Nanobody design against Chromobacterium cytochrome B562

Target, cytochrome B562 from Chromobacterium: MIAPIFCFVLLHAPSARAGELKSVMKDMKAAMSGAMGSATLPEFTKQLERLRQDAQIASRLSYSGDAATYRQGMQDLQRNLEAAEREAKAGDLTAAKSALQLASRTKRRYHDLLN

Starting nanobody, numbered sequentially along the chain: QVQLVETGGGSVQAGDSLTLSCAASERDLNILMLGWYRQVPGKEREPVAALLWSSGSTNYADSVEGRFTISRDNAKNTMYLRMSSLKPEDTAVYYCAAIAAGLSGDAYDYWGQGTQVTVSS

All structures and binding effects here are computed rather than measured, and only experiments could confirm them.

The first variant, p.Ser54Leu/p.Ser57Arg, changes two CDR2 serines that hydrogen-bond to target Gln53 and Asp27, respectively. It outperforms the starting design in silico and becomes the template. Leu54 lies against target Glu49, Arg50 and Gln53, while Arg57 forms a salt bridge with Asp27 and reaches Ser23 and Lys26. The longer side chains probably help by covering more of both target helices, even though Arg57 comes near the like-charged target Arg50.

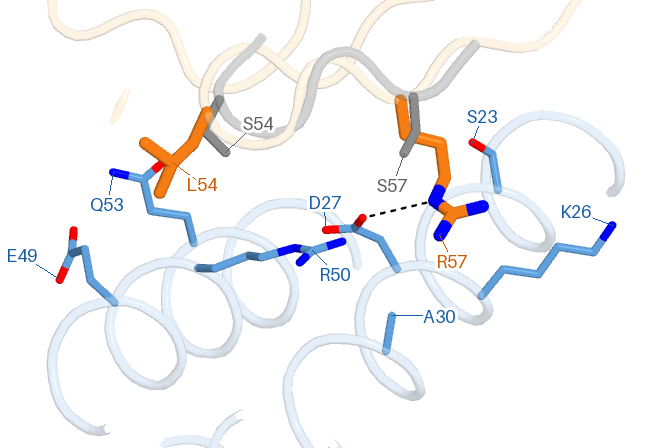
Substitutions p.Ser54Leu/p.Ser57Arg near target Asp27, Arg50 and Gln53, with old side chains gray, new ones orange and target residues blue. Throughout, dashed lines are the polar contacts of just the one model drawn; the discussion ignores those that don't recur across predictions.

In p.Leu52Asn/p.Tyr108Arg, the CDR2 leucine being replaced rests on target Val24 and Asp27, and the CDR3 tyrosine packs against and hydrogen-bonds to target Glu20. The modelled interface deteriorates sharply. Asn52 finds a hydrogen bond to target Asp54, but Arg108 only grazes target Arg60. Losing the nonpolar cover over Val24, the Glu20 bond, or both may be responsible.

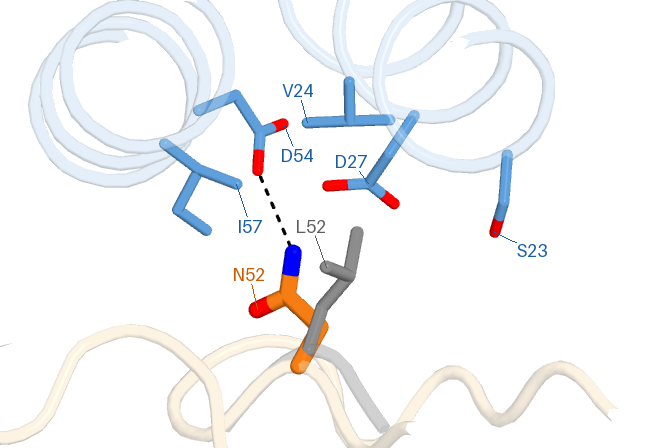
Substitution p.Leu52Asn beside target Val24, Asp27 and Asp54.

Variant p.Asn30Lys/p.Leu54Ser/p.Arg57Ser/p.Leu103Ser returns the two enlarged CDR2 residues to serine. It also alters CDR1 Asn30, which has no stable contact, and CDR3 Leu103, whose backbone bonds to target Arg60. It underperforms badly in silico. Ser54 regains its bond to target Gln53, Ser103 keeps the backbone bond, and Lys30 and Ser57 hardly reach the target. The lost CDR2 packing and salt bridge are likely contributors.

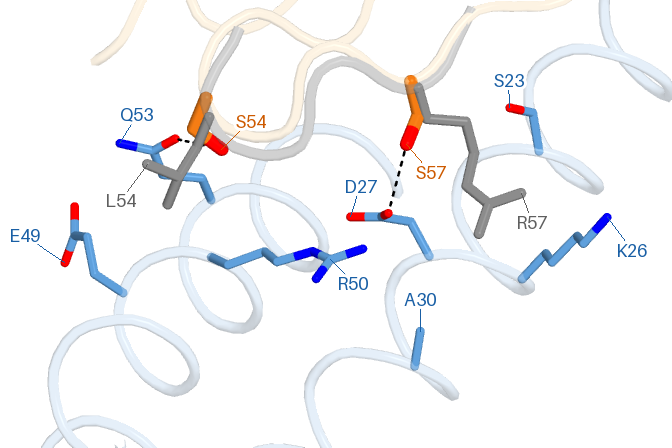
Substitutions p.Leu54Ser/p.Arg57Ser with target Asp27, Glu49, Arg50 and Gln53.

Substitutions p.Ser104Thr/p.Ala107Gly lie in CDR3, where Ser104 now only brushes target Arg60 and Ala107 bonds to it through the backbone. The modelled interface improves, making this the new template. Thr104 forms a backbone hydrogen bond to Arg60, and Gly107 retains the alanine's bonds. The pair may help the loop settle around the arginine, though their effects cannot be separated.

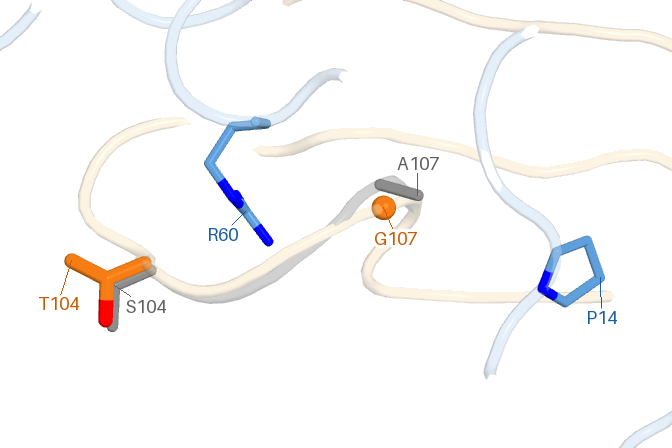
Substitutions p.Ser104Thr/p.Ala107Gly near target Pro14 and Arg60, with the old binder laid onto the new pose.

Next, p.Ala50Val/p.Arg57Lys/p.Gly105Gln/p.Gly107Gln replaces CDR2 Ala50, which touches target Glu20, the arginine paired with target Asp27, and two glycines whose backbones bond to target Arg60. In silico it underperforms the template by a wide margin. No reliable binding pose emerges, so crowding or strain from the added bulk is only a possible explanation.

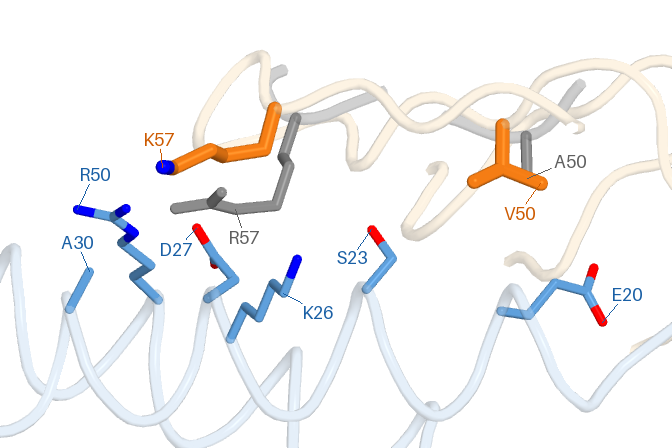
Substitutions p.Ala50Val/p.Arg57Lys with target Glu20, Lys26 and Asp27.

Variant p.Asp28Asn/p.Leu54Pro/p.Ser55His/p.Arg57Lys changes CDR1 Asp28, which has no lasting contact, and three CDR2 residues. Of these, Leu54 covers target Glu49, Arg50 and Gln53, and both Ser55 and Arg57 bond to target Asp27. The modelled interface deteriorates greatly. Pro54 reaches only Gln53, His55 bonds to target Asp54 instead, and Lys57 touches Asp27 without a salt bridge. Leaving Asp27 without these polar partners is a plausible cost.

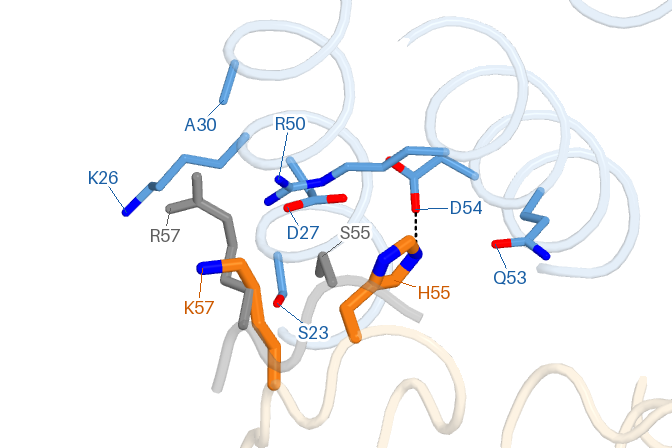
Substitutions p.Ser55His/p.Arg57Lys among target Asp27, Arg50 and Asp54.

In p.Leu103Gly/p.Asp106Pro, the original leucine bonds to target Arg60 through its backbone, and the aspartate only skims that residue. The variant is level with the template in silico and is not kept. Gly103 and Pro106 make the same contacts as before, suggesting that neither original side chain is essential.

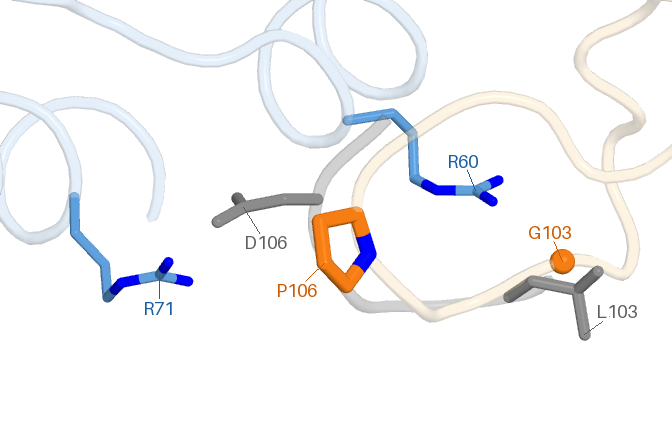
Substitutions p.Leu103Gly/p.Asp106Pro near target Arg60 and Arg71.

Variant p.Thr58Asn/p.Asp106Gln alters two peripheral residues, CDR2 Thr58 at the edge of target Ser23 and Asp106 at the edge of target Arg60. The modelled interface is about as good as before, and the template stays. Gln106 adds a hydrogen bond to the backbone of target Ser62, perhaps worth little in a spot where water competes for it.

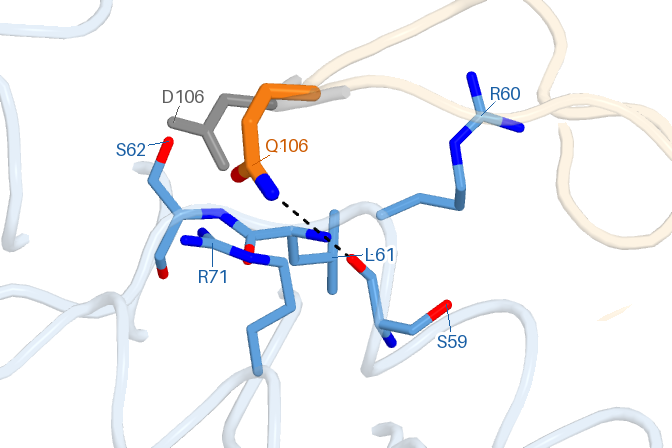
Substitution p.Asp106Gln beside target Arg60, Leu61 and Ser62.

Substitutions p.Leu32Val/p.Ser55Leu/p.Thr104Asn/p.Gly105Asn span all three CDRs. Leu32 sits on target Gln53, Gln56 and Ile57, Ser55 bonds to target Asp27, and the backbones of Thr104 and Gly105 bond to target Arg60. The variant underperforms severely in silico, with no dependable pose. Valine has less reach and leucine lacks the serine hydroxyl, but no single cause can be identified.

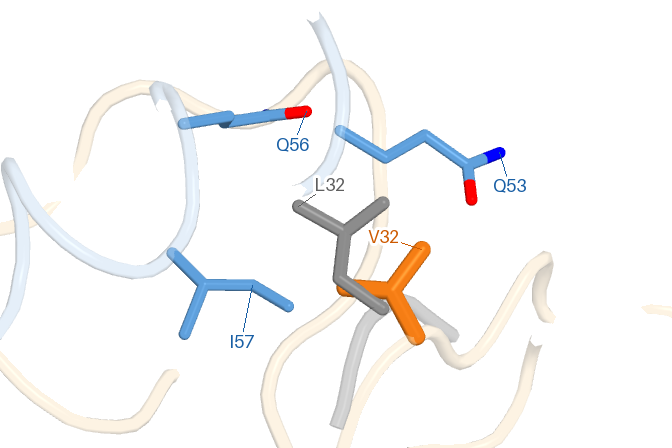
Substitution p.Leu32Val facing target Gln53, Gln56 and Ile57.

With p.Leu54Phe/p.Asp106Trp, aromatic rings replace the leucine on target Glu49, Arg50 and Gln53 and the aspartate that brushes target Arg60. Performance in silico is essentially unchanged, so the template stands. Phe54 extends to target Lys46, and Trp106 spreads over target Arg60, Leu61, Ser62, Tyr70 and Arg71. Both sites evidently have room, but the contacts do not explain why the extra coverage brings no gain.

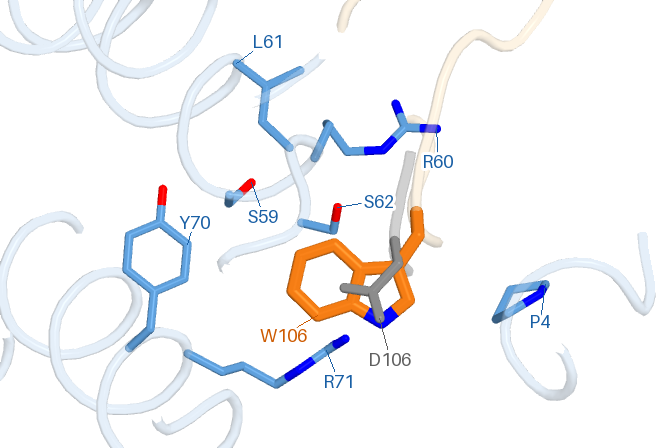
Substitution p.Asp106Trp with target Arg60, Leu61, Ser62, Tyr70 and Arg71.

Variant p.Asp106Glu/p.Tyr108Gly lengthens the acid near target Arg60 and removes the ring bonded to target Glu20. The modelled interface deteriorates markedly. The pose shifts, Glu106 finds no stable partner, and binder residues 103 to 105 lose their backbone bonds to Arg60. Since position 106 accepts varied side chains elsewhere, the missing tyrosine is the likelier cause.

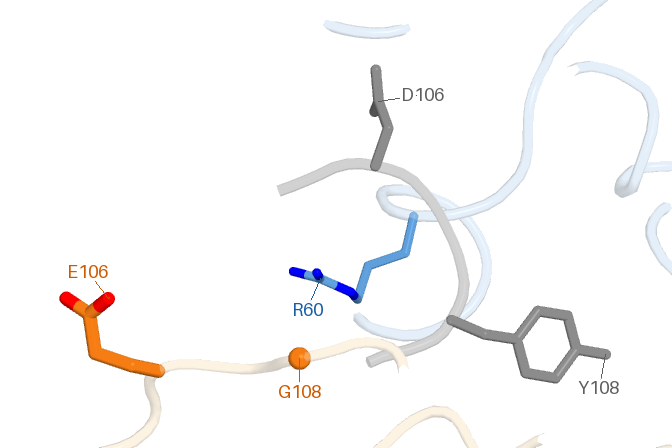
Substitutions p.Asp106Glu/p.Tyr108Gly near target Arg60, with the old binder laid onto the new pose.

In p.Arg57Lys/p.Gly105Ala, the arginine being replaced touches target Lys26 and pairs with Asp27, while the glycine backbone bonds to target Arg60. This variant falls far short of the template in silico. Lys57 loses both contacts yet remains near the positive target Arg50. Ala105 keeps its bond, and binder Ala100 gains one to Arg60 as Thr104 loses its own. Lysine seems a poor stand-in for arginine's broad guanidinium group, although the alanine may also contribute.

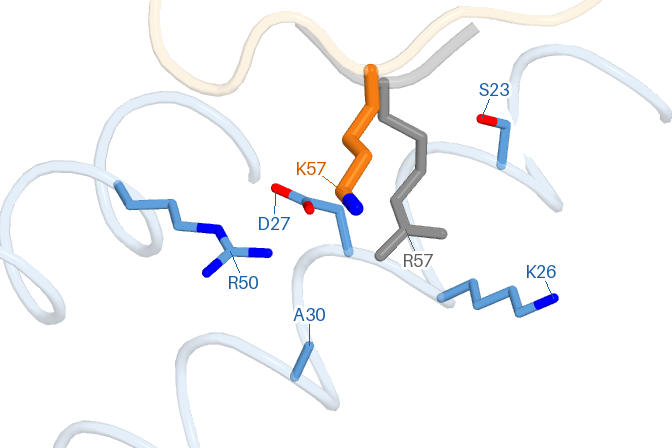
Substitution p.Arg57Lys with target Lys26, Asp27 and Arg50.

Variant p.Tyr108Pro/p.Asp109Tyr replaces the CDR3 tyrosine on target Glu20 and the neighboring aspartate that forms a salt bridge with target Arg60. A large deterioration of the modelled interface follows. In a shifted pose, Tyr109 bonds to Glu20 and Pro108 rests on Arg60, but the salt bridge and the backbone bonds from binder Leu103 and Thr104 are gone. Moving the tyrosine along by one position apparently cannot preserve the loop's fit.

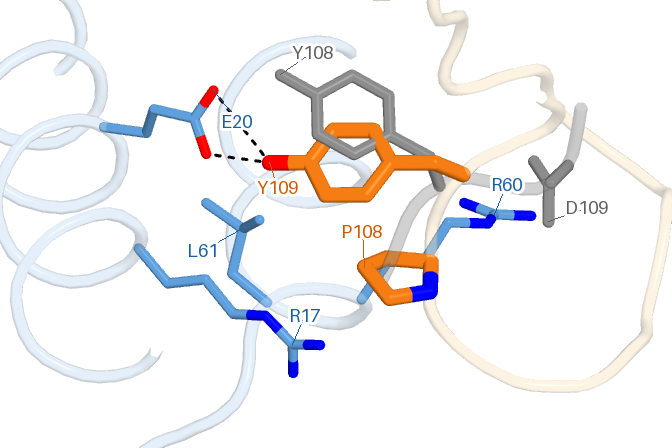
Substitutions p.Tyr108Pro/p.Asp109Tyr with target Glu20 and Arg60, the old binder laid onto the new pose.

Substitutions p.Asn59Lys/p.Ile99Trp/p.Leu103Trp/p.Thr104Tyr affect CDR2 Asn59, which lies on target Ser23, and three CDR3 residues around target Arg60. Ile99 packs against that arginine and the other two bond to it by their backbones. The variant underperforms heavily in silico and yields no trustworthy pose. Three large rings may overcrowd the loop, though the lysine could also be at fault.

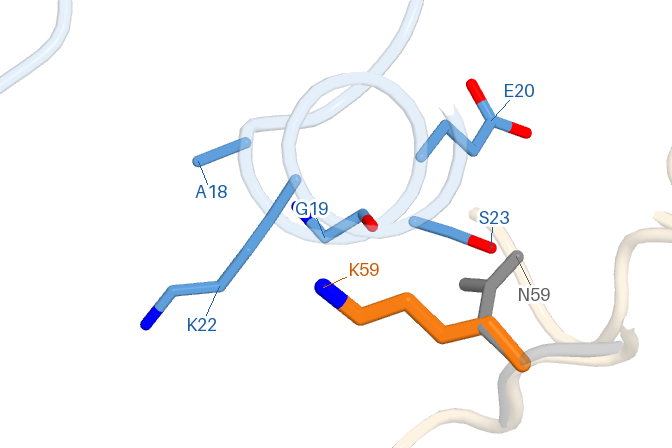
Substitution p.Asn59Lys near target Glu20, Lys22 and Ser23, with the variant laid onto the earlier design's pose.

Variant p.Tyr108Lys/p.Asp109Glu changes the same partners of target Glu20 and Arg60, this time keeping an acid at binder position 109. The modelled interface deteriorates. Glu109 forms salt bridges with target Arg17 and Arg60, but Lys108 has no stable contact, and binder Leu103 and Thr104 lose their bonds to Arg60. The retained acid may soften the loss, while a positive charge does not appear to replace the tyrosine.

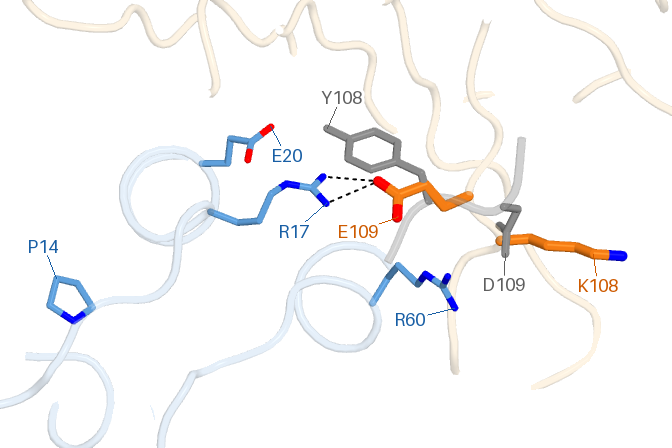
Substitutions p.Tyr108Lys/p.Asp109Glu with target Arg17, Glu20 and Arg60.

In p.Leu52Phe/p.Leu54Ser/p.Arg57Ser/p.Thr104Ser, the leucine on target Val24 and Asp27 grows. The binder residues covering target Arg50, pairing with Asp27 and bonding to Arg60 all revert to serine. In silico, the variant underperforms substantially. Phe52 also reaches target Ser23 and Ile57, and Ser57 bonds to Asp27 and Arg50, but Ser54 scarcely makes contact and binder Ser55 loses its bond to Asp27. Small residues at 54 and 57 again look costly, leaving the phenylalanine's own effect unclear.

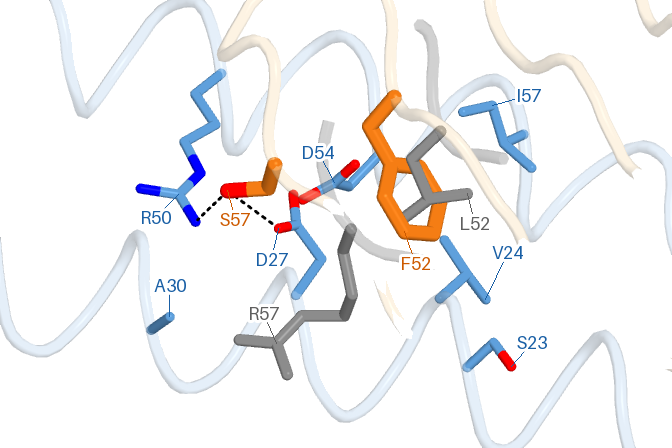
Substitutions p.Leu52Phe/p.Arg57Ser among target Val24, Asp27, Arg50 and Ile57.

Variant p.Asn30Phe/p.Leu34Met/p.Ile99Leu/p.Asp106Pro changes two CDR1 residues with no stable target contact, along with Ile99 on target Arg60 and Asp106 at its edge. It outperforms the template in silico and replaces it. Phe30 packs against target Gln53, Met34 makes no steady contact, and Leu99 and Pro106 touch Arg60 much as their predecessors did. A backbone bond to Arg60 passes from binder Thr104 to Ala100. The new aromatic contact may help, but no substitution is tested alone.

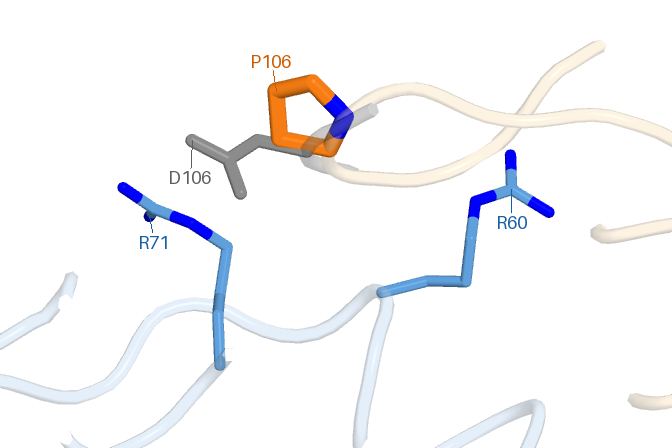
Substitution p.Asp106Pro near target Arg60 and Arg71.

This last template is the best design overall, far outperforming the start in silico with a confidently predicted interface. It carries p.Asn30Phe/p.Leu34Met/p.Ser54Leu/p.Ser57Arg/p.Ile99Leu/p.Ser104Thr/p.Asp106Pro/p.Ala107Gly.

Final nanobody: QVQLVETGGGSVQAGDSLTLSCAASERDLFILMMGWYRQVPGKEREPVAALLWLSGRTNYADSVEGRFTISRDNAKNTMYLRMSSLKPEDTAVYYCAALAAGLTGPGYDYWGQGTQVTVSS

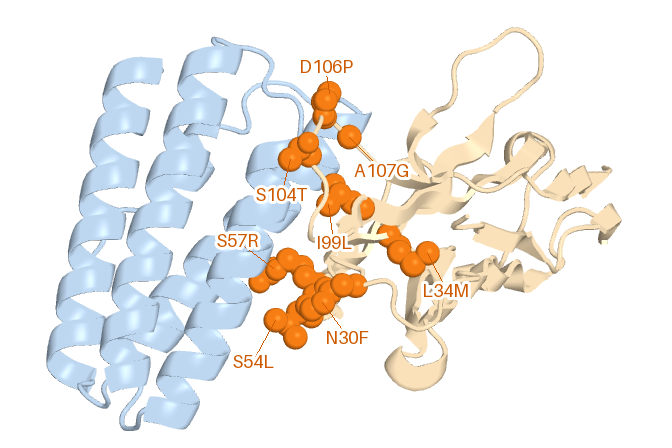
The final complex, with the target pale blue, the binder pale orange and side chains that differ from the start as orange spheres.

The predictions favor a binder that engages target Glu20, Asp27 and Arg60 with polar groups and covers the surrounding helices with nonpolar side chains. For Glu20, they favor Tyr108 alongside framework Tyr37. For Asp27, they favor Ser55 and Arg57. For Arg60, they favor an acid at binder position 109, an aliphatic residue at 99, and a CDR3 backbone that offers hydrogen bonds, with glycines at 105 and 107. The preferred packing puts Leu52 on target Val24, leucine or phenylalanine at 54 over target Glu49, Arg50 and Gln53, and Leu32 and Met33 on target Ile57, with Phe30 a possible addition at Gln53.

Binder position 106 tolerates very different side chains, and 103 appears to matter mainly through its backbone. The predictions disfavor replacing Tyr108 or Gly105, putting lysine at 57, returning 54 and 57 to serine, and adding several bulky residues around target Arg60. Each of these preferences is inferred from variants carrying more than one substitution.